# Antibody Fv design against a bacterial ABM domain-containing protein

The site on this bacterial ABM domain-containing protein posed a problem of mixed chemistry. On a mostly helical surface, leucines and phenylalanines lay among charged and polar side chains, so an antibody had to cover hydrophobic groups without burying charges unpaired. All structures and binding effects described here were predicted by a model and are not experimental findings.

Target sequence: MKWLEVIKLRSAGKDSPLLEELLLSIDKFNQRGLVEMKTFHHSALESDWSIHLHWESERPQQNGSSFGLRLAQAFKEFGLVDHSIWIEEEK

Starting Fv, heavy and light variable domains: VH: EVQLVQSGAEVKKPGESLNISCKASGYSPTFEFIAWVRQLPGKGLEWMGIILLTSSYTRYSPSFQGQVTISADKSISTAYLQWRSLKASDSAVYYCARDHLIDPERLLWGRGTLVTVSS VL: QSVLTQPPSVSGAPGQRVTISCAGSSSNSISDGLVYWYQQLPGTAPKLLIYGNSDRPSGVPDRFSGSKSGTSASLAITGLQAEDEADYYCQSYGKSNPTRQVFGTGTKVTVL

Modelled complex:
């Protein structure tokens, strides 16, 4: 099945070489079922980021994928994190 | 292959300074922390703090803030744990561990450095 | 420093199942965090046994399993063997420091 994992970060107002290193380190993980990962920054708010993980796999656990949970946790070093799962609507 | 090589055992007296090391040999990818962990004789594991080798970004456990200094020399992939003035209560085994926050299968532990502080 | 609470010891006969609890406190958030488990054989460095609440690294037998429910986590060892006699530690977050900075008090597993 197809589903989307979204991790949003509002950083605590500090640009950090550490955040940039984290973003660079995650772009090449081989995760079973992960089809695509895209990083967005907010069009108006420089402190805001959105990471989209596109999955083709079995239905996720209640809170997210194992990889997504670890990624969300790492982002908590930098500010407020929102982590959500979206199930593709079947037609 | 990456290995963590810790400096040898130390026998010291109270009031002396000490610097112990943890060298990451081999290829190390970016965004890896070296953590320091204390184990008192017959006791459990205590997280002391972490350092990112590439930037020297450092965080301490509240219990160890101001008690030790964690530093790094990235040119030789080495982290350090330093005391200005040792106490007998600092006698312990000190482990370093490589910690990749989002890839925990890359976790490695050093063999530990035994520090003995006695009058 | 905040710690995660584990029973000091558990024991079982070969082939039995034992469980080790890991409980957070008001100053530690297991419910919001990921729990890791380590095995430490006498005189050796710890070894990663479980990460991300329930994931096993390559080479760890499936008789070791982790779970988390609410503010508590558990490690189960089934088919208990003599080589499982060791100390076991959980690890998770402190509320003010979101990295993995808090270990449990440790549990000695004795094989009868």

Residues are numbered sequentially along each chain, without an antibody numbering scheme. At the start, the heavy chain covered target L18, L22 and F29, the light chain lay along target L69, Q73 and K76, and both reached target R70 and E77. Each design was made from, and compared with, the best design so far.

Design 1. Heavy P104R/light Y51S was predicted to impair binding severely. The CDR-H3 proline and the framework tyrosine had both rested against target R70, and the variant could not be placed reliably on the target. Setting a positive charge beside that arginine while removing an aromatic neighbour may have been unfavourable, but the effects were not separated.

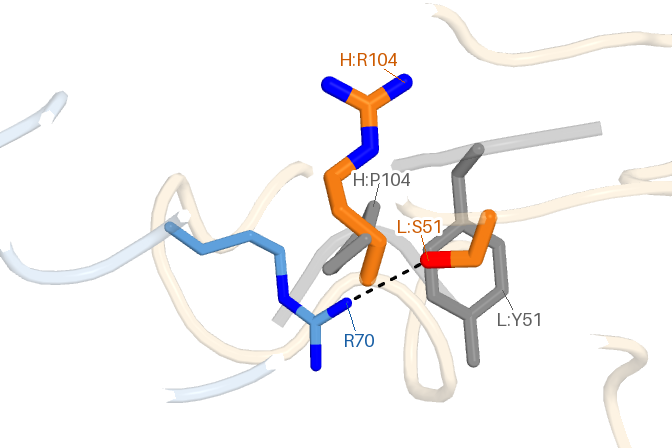
Heavy P104R/light Y51S near target R70, with old side chains in gray, new ones in orange and target residues in blue. Here and below, any dashes link polar atoms that lie close in one sampled model; some don't hold up in repeat predictions, and the text doesn't count them.

Design 2. With heavy L52Y in CDR-H2, the modelled interface improved. Tyrosine lay against target L18 as leucine had, perhaps offering it a broader surface. Heavy T30 gained contact with target E21 and heavy F31 with target F29, while heavy T54, Y57 and I102 lost their respective contacts with target E21, L18 and L22. The mutation was carried forward.

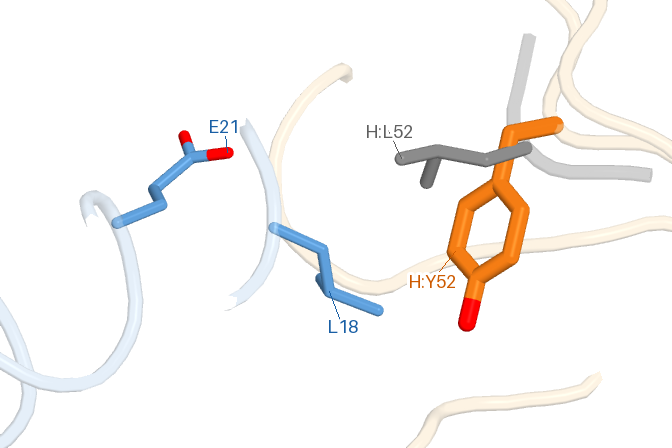
Heavy L52Y beside target L18 and E21.

Design 3. Predicted binding was greatly reduced by heavy F31P/light L34A. Heavy F31 in CDR-H1 had spanned target L18, E21, L22 and F29, and light L34 in CDR-L1 had covered target L69 and R70. No dependable binding geometry emerged, plausibly because hydrophobic bulk had been stripped from both chains at once.

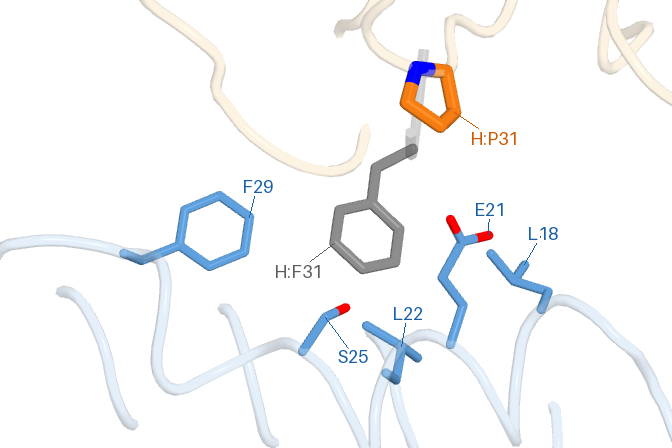
Heavy F31P, laid onto the earlier design's pose, with target L18, E21, L22 and F29.

Design 4. The modelled interface deteriorated with heavy T30L/light Y51G. Leucine still touched target E21 but lacked the hydroxyl through which threonine had hydrogen-bonded to it, and glycine only grazed target R70. Either loss could have outweighed the gains, a contact from heavy I102 to target F67 and a salt bridge from light D55 to target R70.

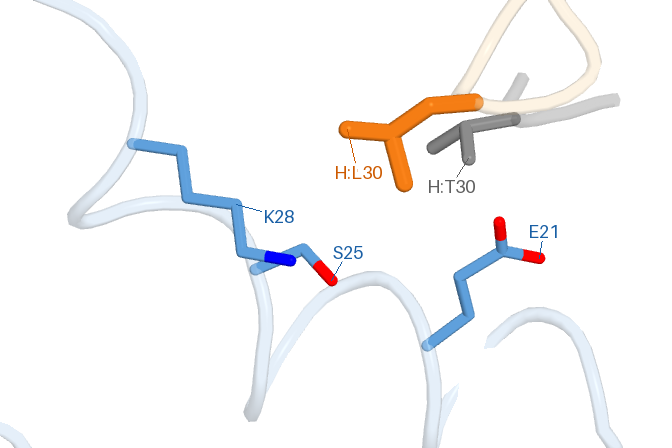
Heavy T30L with target E21, S25 and K28.

Design 5. Heavy R59E/light G52P sharply reduced predicted binding, and the model settled on no trustworthy pose. Heavy R59 in CDR-H2 had formed a salt bridge with target E77, despite lying near the like-charged target K14. Glutamate would be expected to repel that acidic partner. Light G52 had scarcely reached target Q62, but proline could also have strained CDR-L2.

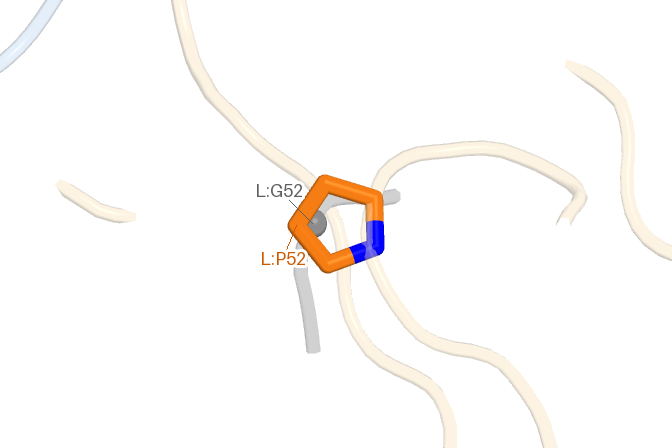
Light G52P, with no target residue close enough to be drawn.

Design 6. Heavy F31Y/light S54G was predicted to impair binding. Tyrosine kept contact with target E21 and F29 and reached S25, but left target L18 and L22, suggesting that its hydroxyl suited the leucine patch poorly. Light position 54 lost its faint contact with target Q62, and light L34 gained one with target Q73. Neither mutation was tested alone.

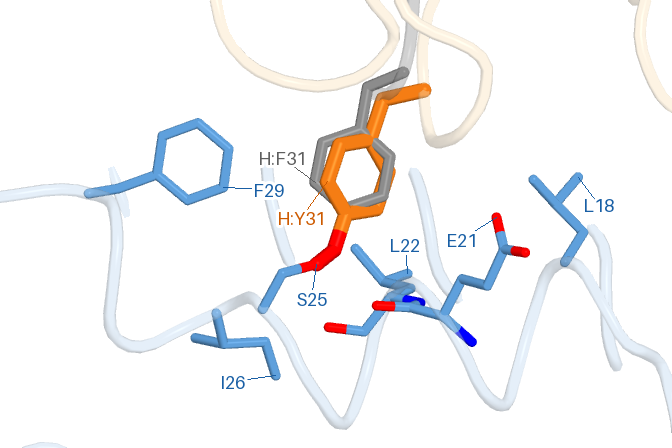
Heavy F31Y among target L18, E21, L22, S25 and F29.

Design 7. Light S54K left predicted binding essentially unchanged and was not kept. The longer CDR-L2 side chain lay against target Q62, which serine had only brushed, while heavy T30 lost its packing on target E21. Extra contact at this polar edge apparently added little.

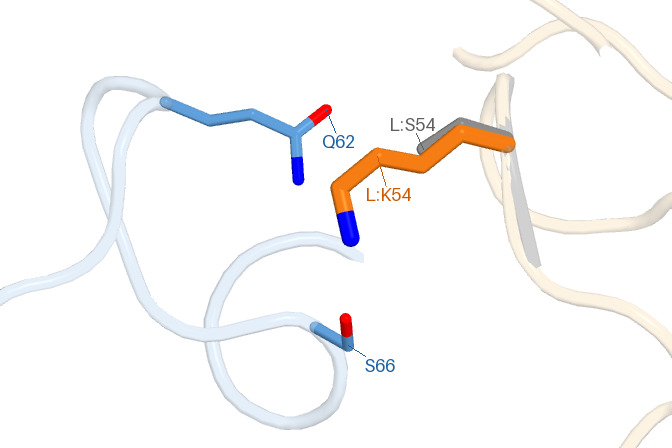
Light S54K near target Q62 and S66.

Design 8. For heavy Y52F/light Y51K, the modelled interface deteriorated drastically. The tyrosines had contacted target L18 and R70 respectively, and no convincing complex remained. Phenylalanine preserved the ring, whereas lysine brought a positive charge near the target arginine. Repulsion was therefore a plausible cause, although a role for the missing heavy-chain hydroxyl could not be excluded.

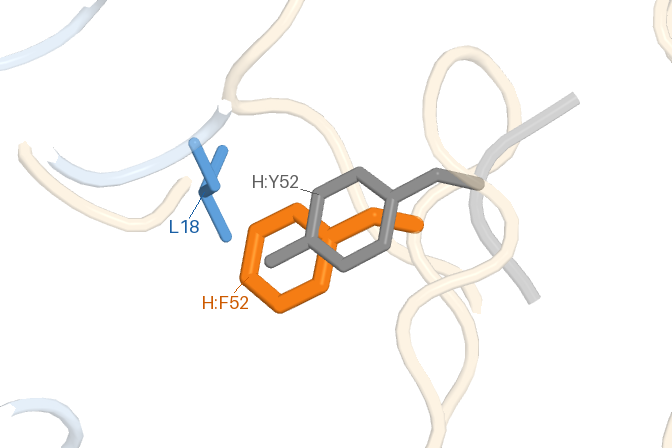
Heavy Y52F beside target L18.

Design 9. After light Y93N in CDR-L3, predicted binding was about the same. Asparagine contacted target Q73 as tyrosine had, and heavy I102 picked up target F67. An aromatic ring seemed unnecessary against this polar residue, but the mutation offered no clear advantage and was set aside.

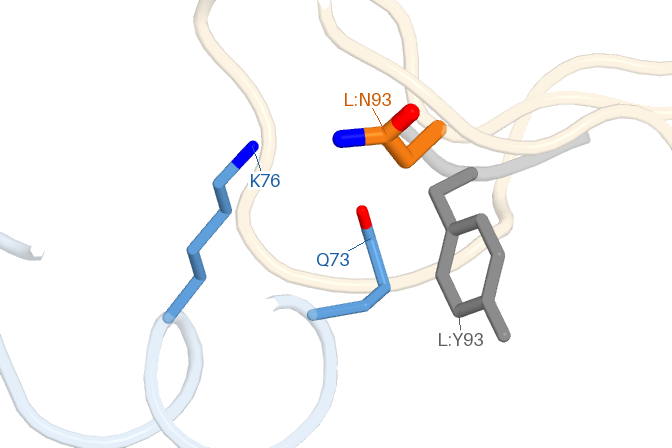
Light Y93N with target Q73 and K76.

Design 10. Light L34H/P98R was predicted to impair binding greatly. Light L34 had lain across target L69 and R70, and light P98 in CDR-L3 against target A74 and E77. The variant's placement was too uncertain to assign contacts. Both mutations put polar groups where nonpolar ones had packed, a cost that the nearby target glutamate may have been unable to offset.

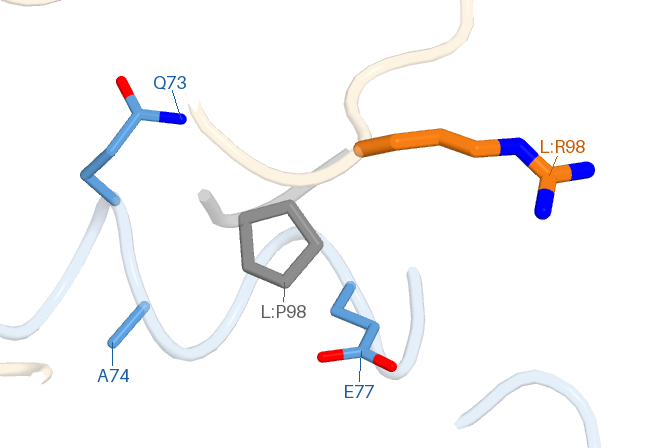
Light P98R, laid onto the earlier design's pose, with target Q73, A74 and E77.

Design 11. Heavy H100N/I102L in CDR-H3 improved the modelled interface. Asparagine maintained histidine's contact with target F29. Leucine retained isoleucine's packing on target F29 and L71 and its backbone hydrogen bond to target R70, and added target L22 and F67, suggesting that its branching fitted this hydrophobic cluster better. Heavy L101 gained a backbone hydrogen bond to target R70, and heavy T54 and Y57 regained their earlier contacts, although heavy F31 left target F29. Both mutations were carried forward, their separate contributions unknown.

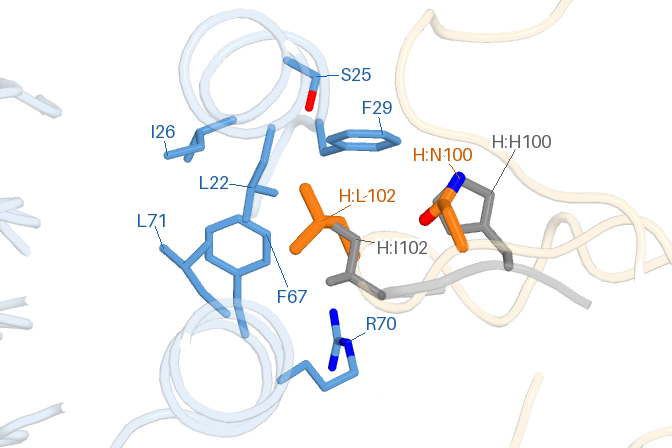
Heavy H100N/I102L with target L22, F29, F67, R70 and L71.

Design 12. Predicted binding was much reduced with light L34Y/N97Y. Tyrosine at 34 still covered target L69 and R70, and position 97 in CDR-L3 remained without a stable partner. Heavy F31 gained a backbone hydrogen bond to target E21, but light D32 lost its own to target K76 and light Y51 parted from target R70. The added bulk may have displaced these light-chain neighbours.

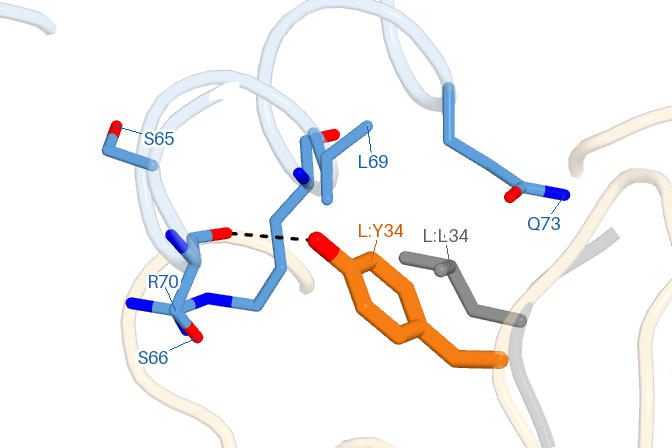
Light L34Y with target S66, L69, R70 and Q73.

Design 13. With light D32G/G33S in CDR-L1, predicted binding was effectively unchanged, and the pair was not retained. Glycine preserved the hydrogen bond to target K76, which used the binder's backbone and so needed no aspartate side chain. Position 33 still only skimmed target Q73, and heavy T54 added packing against target E21.

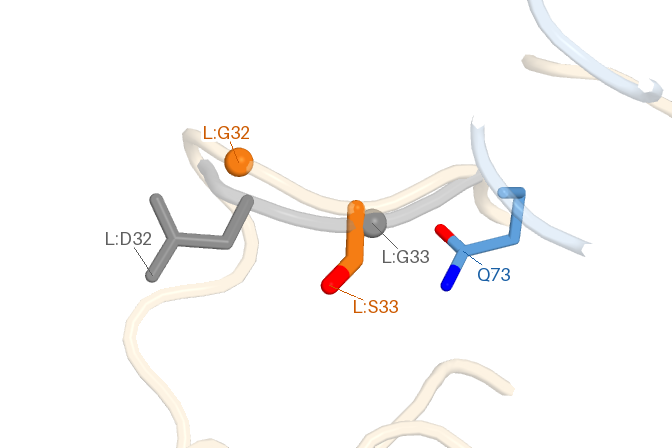
Light D32G/G33S near target Q73.

Design 14. Heavy Y52L/light N97R was predicted to impair binding. Leucine still touched target L18. Arginine, unlike the unengaged asparagine, lay against target E77 and hydrogen-bonded to the backbone of target K76 and E77. These additions did not rescue the pair, which also undid the favourable mutation of design 2.

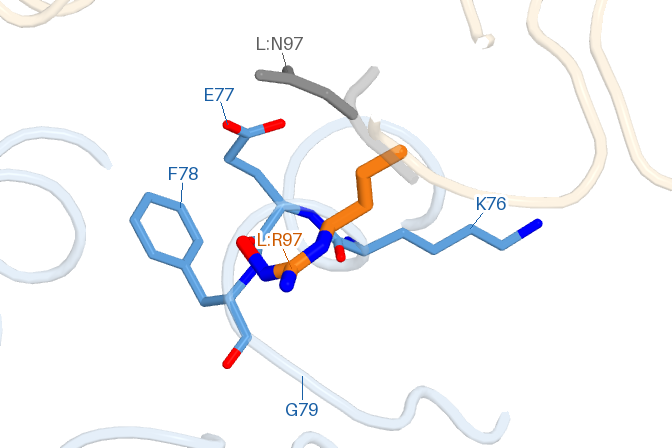
Light N97R with target K76, E77 and F78.

Design 15. The modelled interface deteriorated severely with heavy S55R/P104F, leaving no credible pose. Heavy S55 in CDR-H2 had sat at the fringe of target L18 and E21, and heavy P104 against target R70. Both replacements were much larger and may have crowded the site, while losing proline could have loosened CDR-H3.

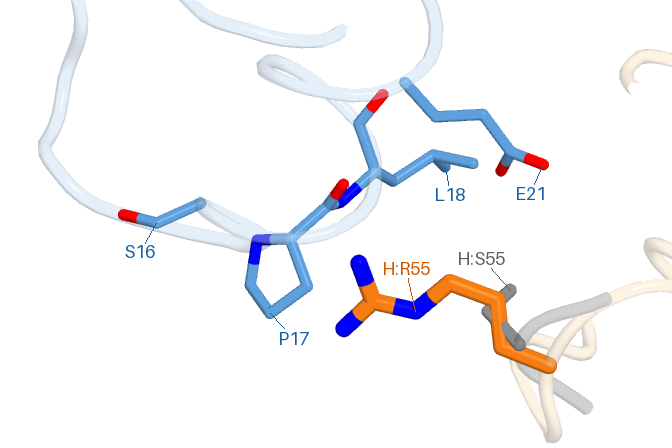
Heavy S55R, laid onto the earlier design's pose, with target P17, L18 and E21.

Design 16. Heavy P104Y/light Y93Q reduced predicted binding. Glutamine turned a packing contact with target Q73 into a hydrogen bond, and light D32 and L34 also engaged that residue. However, heavy Y104 made only glancing contact with target R70, and heavy L102 lost target L22. Since light position 93 had tolerated an amide in design 9, replacing the proline seemed the likelier cause.

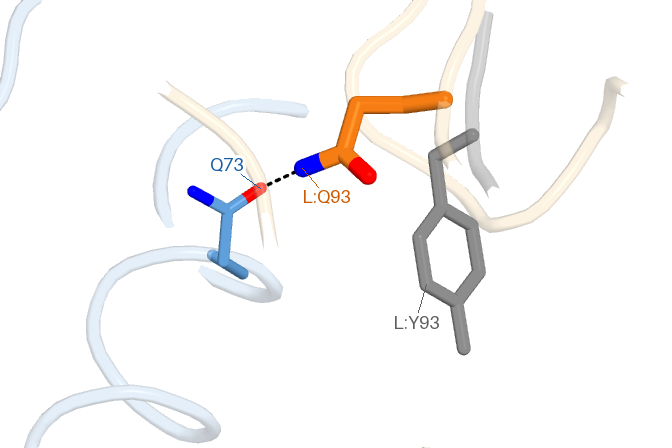
Light Y93Q beside target Q73.

Design 17. Light N97S/P98M was predicted to improve binding. Position 97, previously unengaged, made a backbone hydrogen bond to target Q73. Proline had touched target K76 and E77, whereas methionine packed against target L18, A74, E77 and F78, its long, flexible side chain apparently suiting this largely nonpolar patch. It also hydrogen-bonded to target E77 through its backbone. Heavy Y52 gained packing on target E21 and took over the hydrogen bond from heavy T54, while light Y51 lost target R70. The pair was carried forward, with neither mutation tested alone.

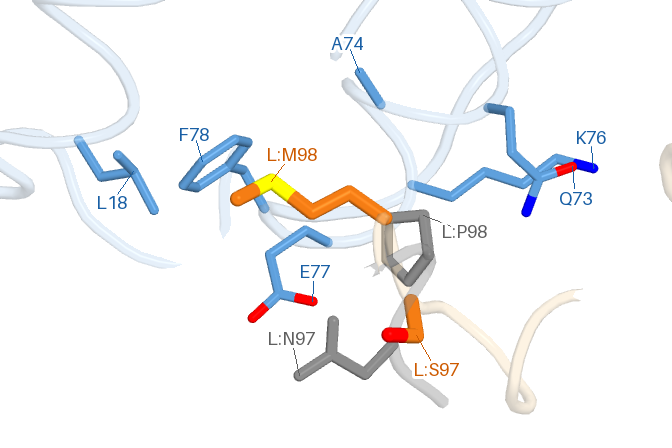
Light N97S/P98M with target L18, Q73, A74, E77 and F78.

Design 18. With light S97R, the modelled interface deteriorated. Position 97 kept its backbone hydrogen bond to target Q73, added another to target E77 and packed against target K76 and E77. Light L34 gained a backbone hydrogen bond to target Q73, and light Y51 returned to target R70. These contacts did not explain the decline, although confining a long, charged side chain beside a lysine may have been costly.

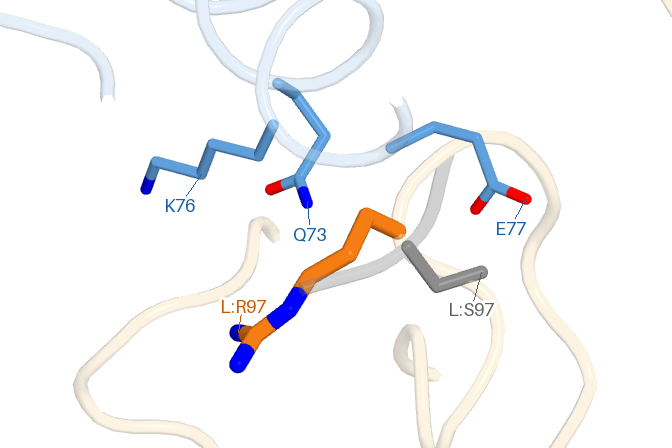
Light S97R with target Q73, K76 and E77.

Design 17 was the best overall, carrying heavy L52Y/H100N/I102L and light N97S/P98M. Its interface was modelled with confidence, and predicted binding was greatly improved over the start.

Final Fv: VH: EVQLVQSGAEVKKPGESLNISCKASGYSPTFEFIAWVRQLPGKGLEWMGIIYLTSSYTRYSPSFQGQVTISADKSISTAYLQWRSLKASDSAVYYCARDNLLDPERLLWGRGTLVTVSS VL: QSVLTQPPSVSGAPGQRVTISCAGSSSNSISDGLVYWYQQLPGTAPKLLIYGNSDRPSGVPDRFSGSKSGTSASLAITGLQAEDEADYYCQSYGKSSMTRQVFGTGTKVTVL

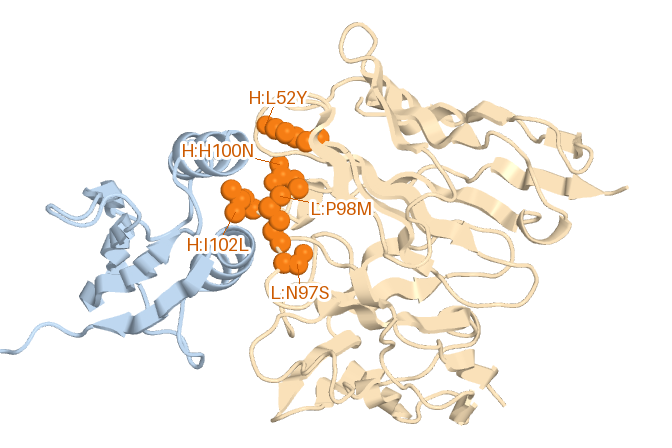
The whole final complex, with the target in pale blue, the binder in pale orange and side chains that differ from the start as orange spheres.

The predictions favoured close hydrophobic coverage of this target: heavy F31 on target L18 and L22, heavy L102 among target L22, F29 and L71, and light M98 reaching target L18, A74 and F78. Heavy position 52 was best served by tyrosine, whose ring could cover target L18 while its hydroxyl bonded to target E21. Compact heavy P104 and aliphatic light L34 flanked target R70, and every design replacing either fared worse, though always alongside another mutation.

Around this core, the models favoured positive heavy R59 opposite target E77, a small residue such as serine at light 97, and backbone hydrogen bonds from heavy L102 to target R70 and from light D32, S97 and M98 to target K76, Q73 and E77 respectively. Light positions 32, 33, 54 and 93 tolerated some variation. The predictions argued against arginine at light 97 and, less directly, against positive charges beside target R70, an acid at heavy 59, and a shortened or more polar side chain at heavy 31. Additional polar contacts alone were an unreliable guide to better predicted binding.